# Fitting a nanobody to the β-strands of a cation transporter

A site made mostly of β-strands poses a mixed chemical problem. Methionines, isoleucines and valines need burying, while nearby amides and backbone groups need hydrogen-bond partners to replace any water they lose. Here that surface belongs to a cation transporter from Halomonadaceae, possibly just one domain of it, and the binder is a nanobody.

Target: MSMINTIQAHVIGASRYEVEGIKGAKLIIMNEADPTNDNLFGFQTSTMSAPYEMVDRIRELNPRLPGNLELDVEIRASQGKVTMHAIAVREASVSGRSRQADAKPDAASGKTS

Starting nanobody: QVQLVESGGGLVQAGGSLRLSCAASGSISIYAIWGWYRQAPGKQRELVAAIGGNGKTIYADSVKGRFTLSRDNAKNTVYLQMNSLKPEDTAVYYCNVLLFQEYWGQGTQVTVSS

This is the structural model for those sequences.
């Protein structure tokens, strides 16, 4: 069970790995520290899993990092848990650039029957 | 600081309906994933439904076709419409918000009598 959601994230970088035969990548995302955590001040980082090829895709995109990127994220529900996986990356509309705000294709067309 | 408050739970007869609400007390990113989870006595918490920033929804197979999740962005609130309720839907229902940080509500009891 899954869905794809599009988000913007402040990406610091990406890395890829091969550990015990498993290939993958991680996006390193900066966000404000959780204000309820007294042991934390400033910004904190989170990681989001991605396919191994994501590093190549970001290299081809050649964005300015750190910076905002638009991500397609696969949201999966399995065993009562939600997991998030970045599956695509694009240049984002940084504040003041809303080029995709009204130009959405007709998502309800159902052509993919 | 974000707090999630669930409401709308209660006792209902099988075949009945309830509408749960979850309102956030602080700012929530438009990209956040809102979810409803439930936990029945003696069972693990399970995902019931989730709605993303694009308005797409996912449902557990056990509730598909009976439950509808919707969001009111202006009120910073999500709703779970629960129709055709069954005794096995009896549980504490929890609201969840996820993006880079995760927030949980305190839960609301739903009891469906046979």
């Amino acid at each position: 069970m899954s869905m794809i959601n599009t988000i913007q994230a402040h990406v610091i970088g990406a890395s890829r790995y091969e550990v015990e035969g498993i290939k993958g990548a991680k996006l390193i995302i900066m966000n404000e520290a959780d204000p309820t955590n007294d042991n934390l001040f400033g910004f904190q980082t989170s990681t989001m899993s991605a396919p191994y090829e994501m590093v190549d895709r970001i290299r081809e995109l050649n964005p300015r990092l750190p910076g905002n990127l638009e991500l397609d994220v696969e949201i999966r529900a399995s065993q009562g848990k939600v997991t998030m996986h970045a599956i695509a990356v694009r240049e984002a509309s940084v504040s003041g650039r809303s080029r995709q705000a009204d130009a959405k294709p007709d998502a309800a067309s159902g052509k993919t029957s | 600081q974000v707090q999630l408050v669930e409401s709308g739970g209660g006792l209902v007869q099988a075949g009945g309906s309830l509408r749960l609400s979850c309102a956030a007390s602080g700012s929530i990113s438009i990209y956040a994933i809102w979810g409803w989870y439930r936990q029945a006595p003696g069972k693990q918490r399970e995902l019931v439904a989730a709605i993303g920033g694009n308005g797409k929804t996912i449902y557990a197979d056990s509730v598909k076709g009976r439950f509808t999740l919707s969001r009111d962005n202006a009120k910073n609130t999500v709703y779970l419409q629960m129709n055709s309720l069954k005794p096995e839907d009896t549980a504490v229902y929890y609201c969840n918000v996820l993006l880079f940080q995760e927030y949980w509500g305190q839960g609301t009891q739903v009891t469906v009598s046979s």

Every structure and binding outcome here is computed, and nothing has been measured. Numbering runs sequentially along each chain rather than following an antibody scheme. Target residues are labelled as such, and all others are the nanobody's. Each mutant is built on, and compared with, the best design so far, called the incumbent.

## CDR1 and its companion swaps

Y31L with I51Q reduces predicted binding. In the starting design, Y31 in CDR1 rests against target I7 and Q8, while I51 in CDR2 only grazes target M3. The mutant has no reliable pose, so contacts cannot say which swap is responsible.

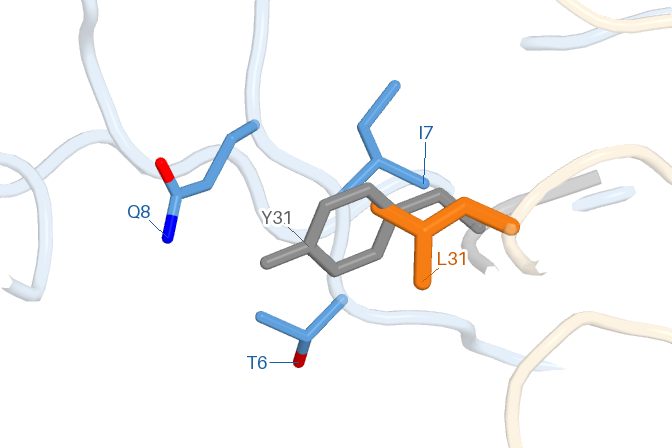
Y31L beside target T6, I7 and Q8, with the old side chain gray, the new one orange and target residues blue. The close-ups each come from a single predicted structure, whose polar contacts are dashed; the text goes by what most predictions agree on, which may be fewer bonds.

Pairing Y31L with L98M also reduces predicted binding. L98 in CDR3 normally meets target V82 and M84, but again the model cannot place the mutant confidently. The shared loss of tyrosine is suspicious, though neither pair isolates it.

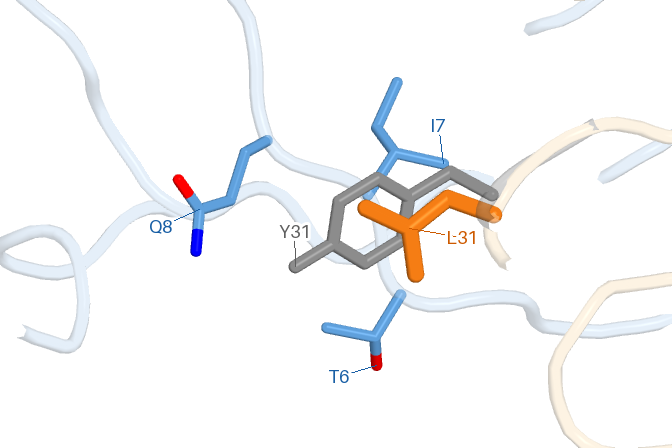
Y31L near target T6, I7 and Q8.

## Around the target's N-terminal strand

With I58L and Q101N, predicted binding is improved. In CDR2, leucine keeps isoleucine's contacts with target M1 and M3 and adds target S2, perhaps because it branches farther from the backbone. In CDR3, the shorter N101 gives up a hydrogen bond to the target's E32 backbone and packing on target D34, merely brushing target N31 and Q44. Framework Y37 also reaches target G80. Credit cannot be divided, and both swaps enter the incumbent.

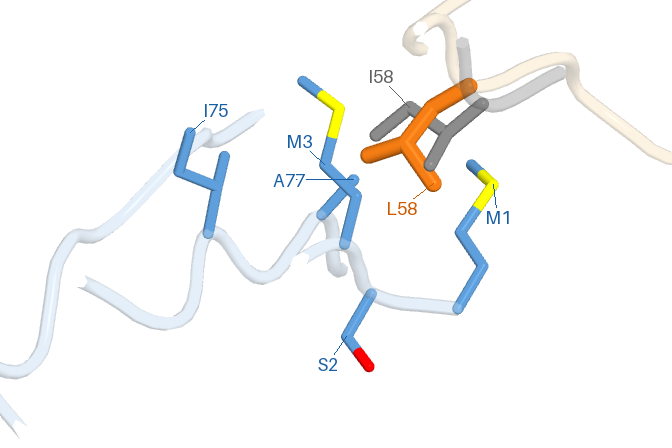
I58L among target M1, S2, M3, I75 and A77.

Predicted binding is reduced by Y31H with L58F. Histidine holds target I7 but loses Q8, and phenylalanine keeps only M1 of the target's first three residues. The pose shifts, bringing F100 onto target I7. Either ring may fit poorly.

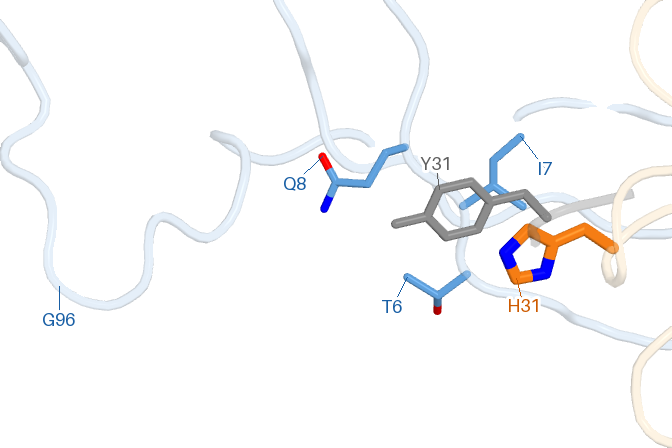
Y31H with target T6, I7, Q8 and G96.

K56N improves predicted binding. The CDR2 lysine hardly meets target M3 and I4, whereas asparagine hydrogen-bonds to the target's I4 backbone. A short, neutral amide plausibly suits a strand edge better than a long, flexible cation. F100 also gains target M48, and N101 gains target D34. This mutant becomes the incumbent.

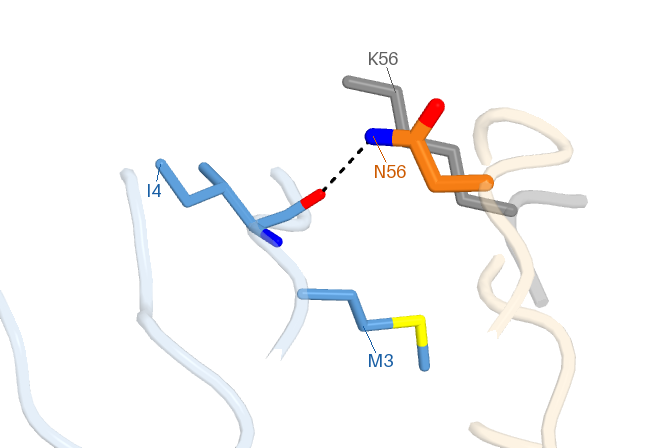
K56N next to target M3 and I4.

Y31N alone reduces predicted binding. Asparagine touches target I7 without reaching Q8, and F100 loses target M48. Tyrosine's broad ring is probably what spans both strand residues.

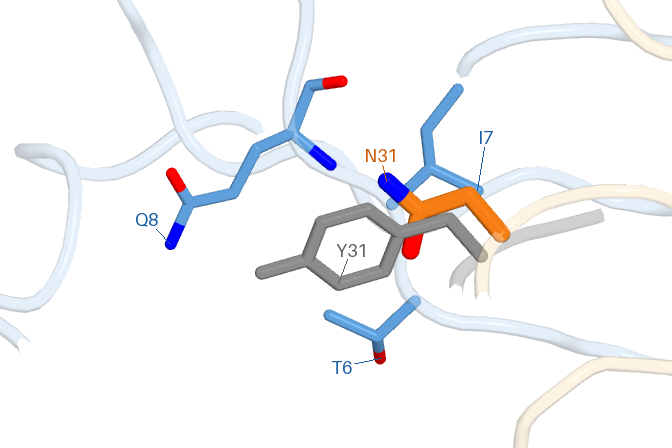
Y31N facing target T6, I7 and Q8.

Combining N56Y and L58G leaves predicted binding sharply reduced, with no trustworthy pose. The swaps remove both the amide that bonds to the target's I4 backbone and the leucine covering target M1 to M3. Either loss could matter.

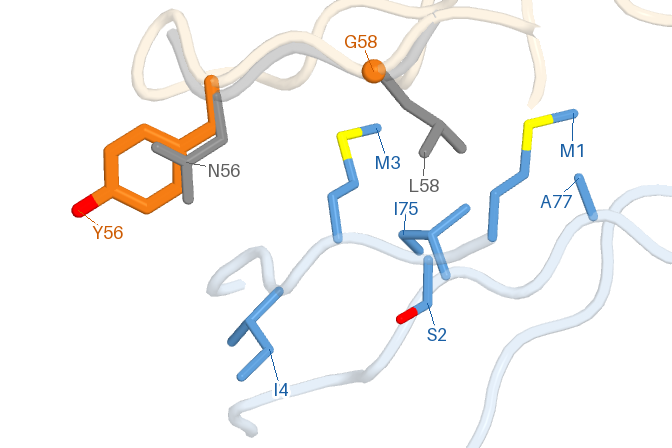
L58G and N56Y laid onto the earlier design's pose, with target M1, S2, M3, I4, I75 and A77.

For L58V, predicted binding is reduced. Like the original isoleucine, valine meets target M1 and M3 but misses S2, while target M84 trades L98 for I33 as a partner. Leucine's shape seems to count here, beyond simple hydrophobicity.

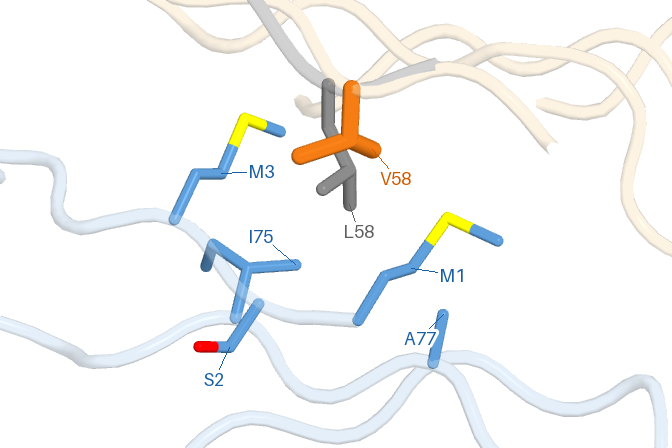
L58V among target M1, S2, M3, I75 and A77.

## CDR3 and the face of the sheet

L98T leaves predicted binding essentially unchanged. Leucine lies against target V82 and M84, and the smaller, more polar threonine makes no lasting target contact. That packing appears dispensable, but the incumbent keeps L98.

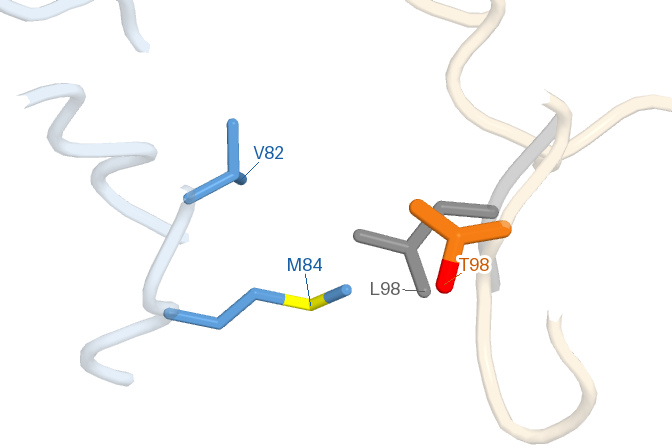
L98T beside target V82 and M84.

Predicted binding is greatly reduced with L99I and F100P. Position 99 leaves target I7 and only skims target N31. F100 contacts target A9, I29, N31 and M48, and proline trades N31 for target I7 and M84. I33 and N101 pick up target I7 and N31 respectively, but N54 loses packing on target N5, and N101 on target D34. Plenty of contact remains, so it explains the size of the drop poorly. Proline's smaller ring and constrained backbone may contribute.

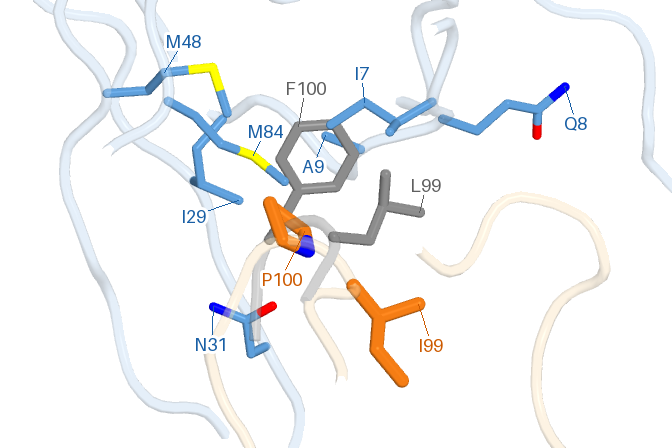
F100P and L99I, with the old binder laid onto the new pose, near target I7, Q8, A9, I29, N31, M48 and M84.

## CDR1 and CDR2 along the strand

G52D with T57F strongly reduces predicted binding. Aspartate presses on target M3, N5 and I75, where glycine only grazes the first two, and F57 loses threonine's faint touch on target M3. The pose moves, costing N54's backbone hydrogen bond to target N5, N56's bond to target I4 and L58's contact with target S2. Gains by I33 on target M84 and F100 on target I7 do not compensate. A carboxylate against nonpolar side chains is a plausible culprit, though it is not isolated.

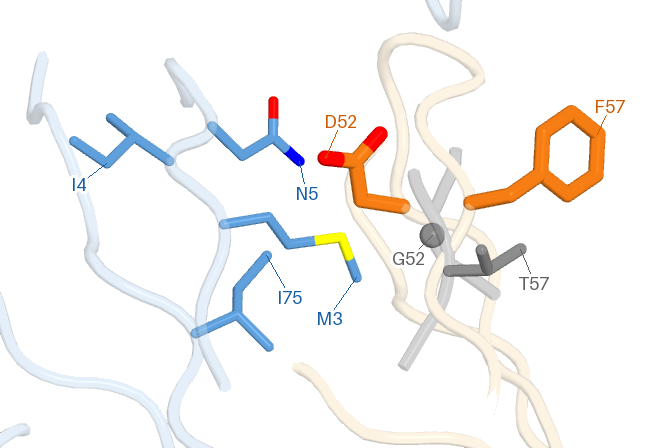
G52D and T57F with target M3, I4, N5 and I75.

With Y31T, predicted binding is reduced. Threonine retains target I7 and loses Q8, which suggests that a hydroxyl cannot stand in for the whole tyrosine.

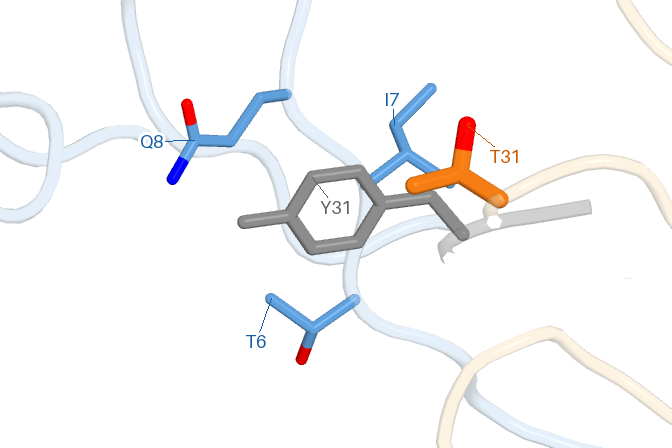
Y31T next to target T6, I7 and Q8.

Y31S plus L99F reduces predicted binding too. Serine likewise falls short of target Q8, while F99 keeps leucine's contact with target I7. F100 also loses target N31 and N101 loses target D34, so the cost may be spread across both loops.

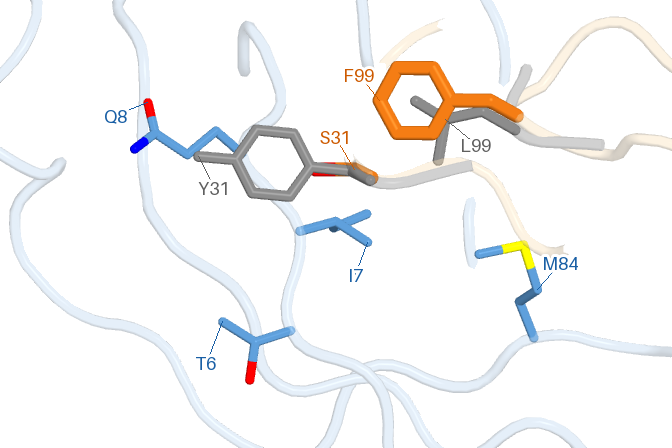
Y31S and L99F near target T6, I7, Q8 and M84.

Swapping in G53L and N54S gives reduced predicted binding. G53's backbone hydrogen bond to target N5 gives way to a glancing leucine contact. N54 bonds to the target's I4 backbone and both bonds to and packs against target N5, and serine sustains none of this. Losing that polar network is the likely cost.

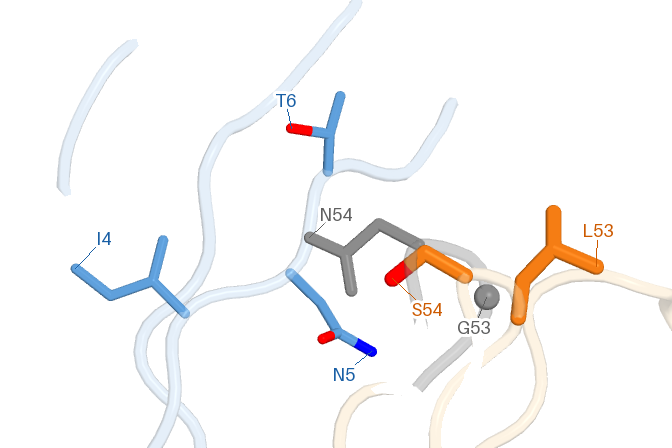
N54S and G53L along target I4, N5 and T6.

Predicted binding is much reduced by Y31V with T57I, and no dependable pose emerges. Y31's cover of target I7 and Q8 looks a bigger loss than T57's slight contact with target M3, but the pair cannot establish that.

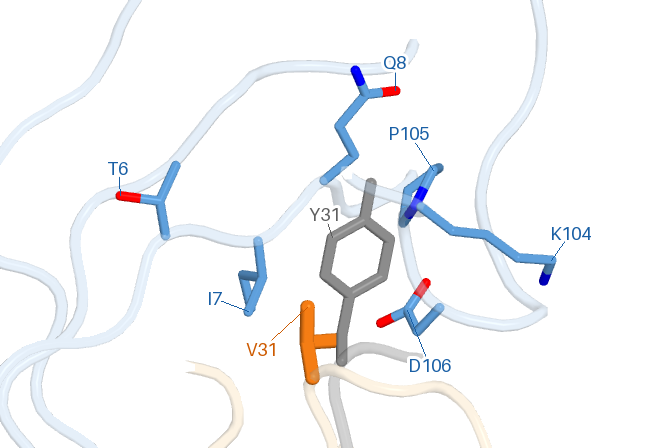
Y31V with target T6, I7, Q8, K104, P105 and D106.

I33Y with A50Y heavily reduces predicted binding. Y33 adds target M3 and M84 to isoleucine's partners, target N5 and I75. Y50 packs against target M3 and V82, where alanine just brushes M3, and V2's backbone bonds to target D34. However, N54 loses its backbone bond to target N5, and N101 leaves target D34. The two rings may overfill the interface.

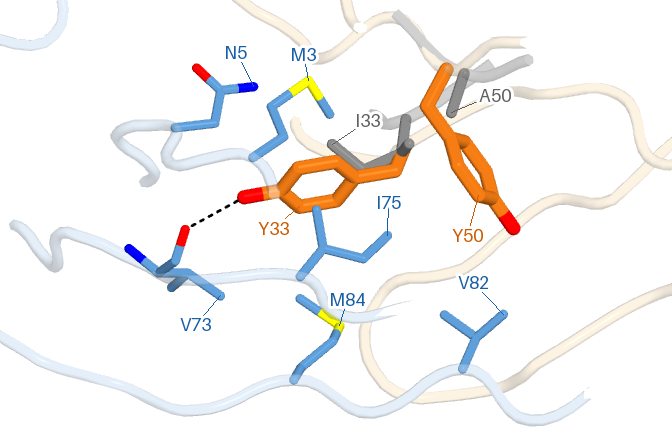
I33Y and A50Y among target M3, N5, V73, I75, V82 and M84.

After T57I and Y59W, predicted binding is about the same, and the incumbent stays. Old and new side chains alike only skim the target, position 57 at M3 and position 59 at M1, although L98 loses target M84. Both positions seem peripheral, which points toward Y31V in the earlier pair containing T57I.

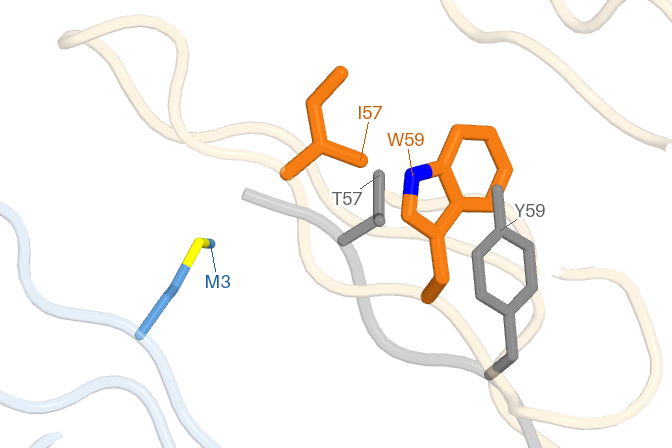
T57I and Y59W near target M3.

G52A with G53S greatly improves predicted binding. Alanine's methyl turns glycine's light touch on target M3 and N5 into packing, and serine hydrogen-bonds to target N5 where G53 uses its backbone. I33 gains target M84, and F100 gains target S46 and M84. Meanwhile N54's backbone bond to target N5 goes, as do L98's contact with target M84 and L99's with target I7. These small additions may fill gaps and steady the loop, but neither is tested alone. Both are carried forward.

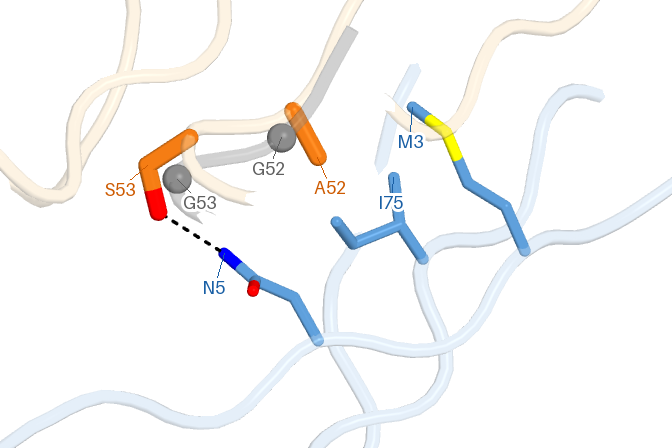
G52A and G53S with target M3, N5 and I75.

## The whole interface

The best design carries G52A, G53S, K56N, I58L and Q101N. Its predicted binding is greatly improved over the start, and its interface is modelled with confidence.

Final nanobody: QVQLVESGGGLVQAGGSLRLSCAASGSISIYAIWGWYRQAPGKQRELVAAIASNGNTLYADSVKGRFTLSRDNAKNTVYLQMNSLKPEDTAVYYCNVLLFNEYWGQGTQVTVSS

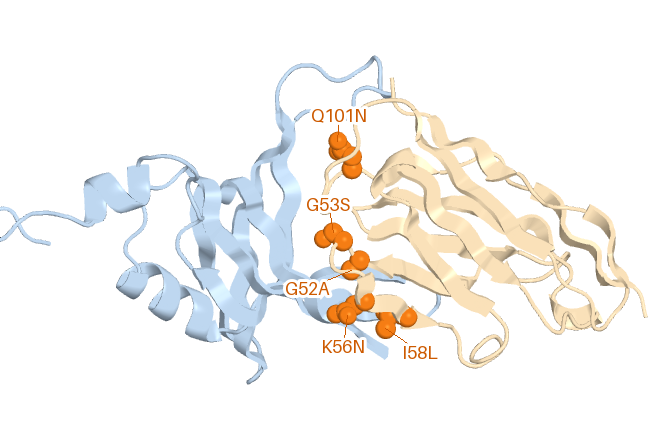
The final complex, with the target pale blue, the binder pale orange and side chains that differ from the start as orange spheres.

Along the target's N-terminal strand, the predictions favor a close-fitting CDR2. That means small A52 against target M3 and N5, S53 bonding to target N5, and asparagines at 54 and 56 bonding to the target's I4 backbone. They also favor leucine at 58 over target M1 to M3, and tyrosine at 31 across target I7 and Q8. Every mutant lacking that tyrosine has reduced predicted binding.

On the sheet's face, the favored design keeps nonpolar side chains: I33 on target I75 and M84, L47 on target V82, and aromatic F100 in the patch around target A9, I29, M48 and M84. The amide of N101 suits the polar rim, where it bonds to target N31 and the target's E32 backbone. Positions 57, 59 and 98 appear more forgiving.

The predictions argue against shrinking 31 or 58. On evidence from paired swaps only, they also discourage charge at 52, proline at 100, bulky rings at 33 and 50, and removing the amides at 54 and 56. Extra contact does not appear to help when it displaces CDR2's hydrogen bonds without supplying new ones.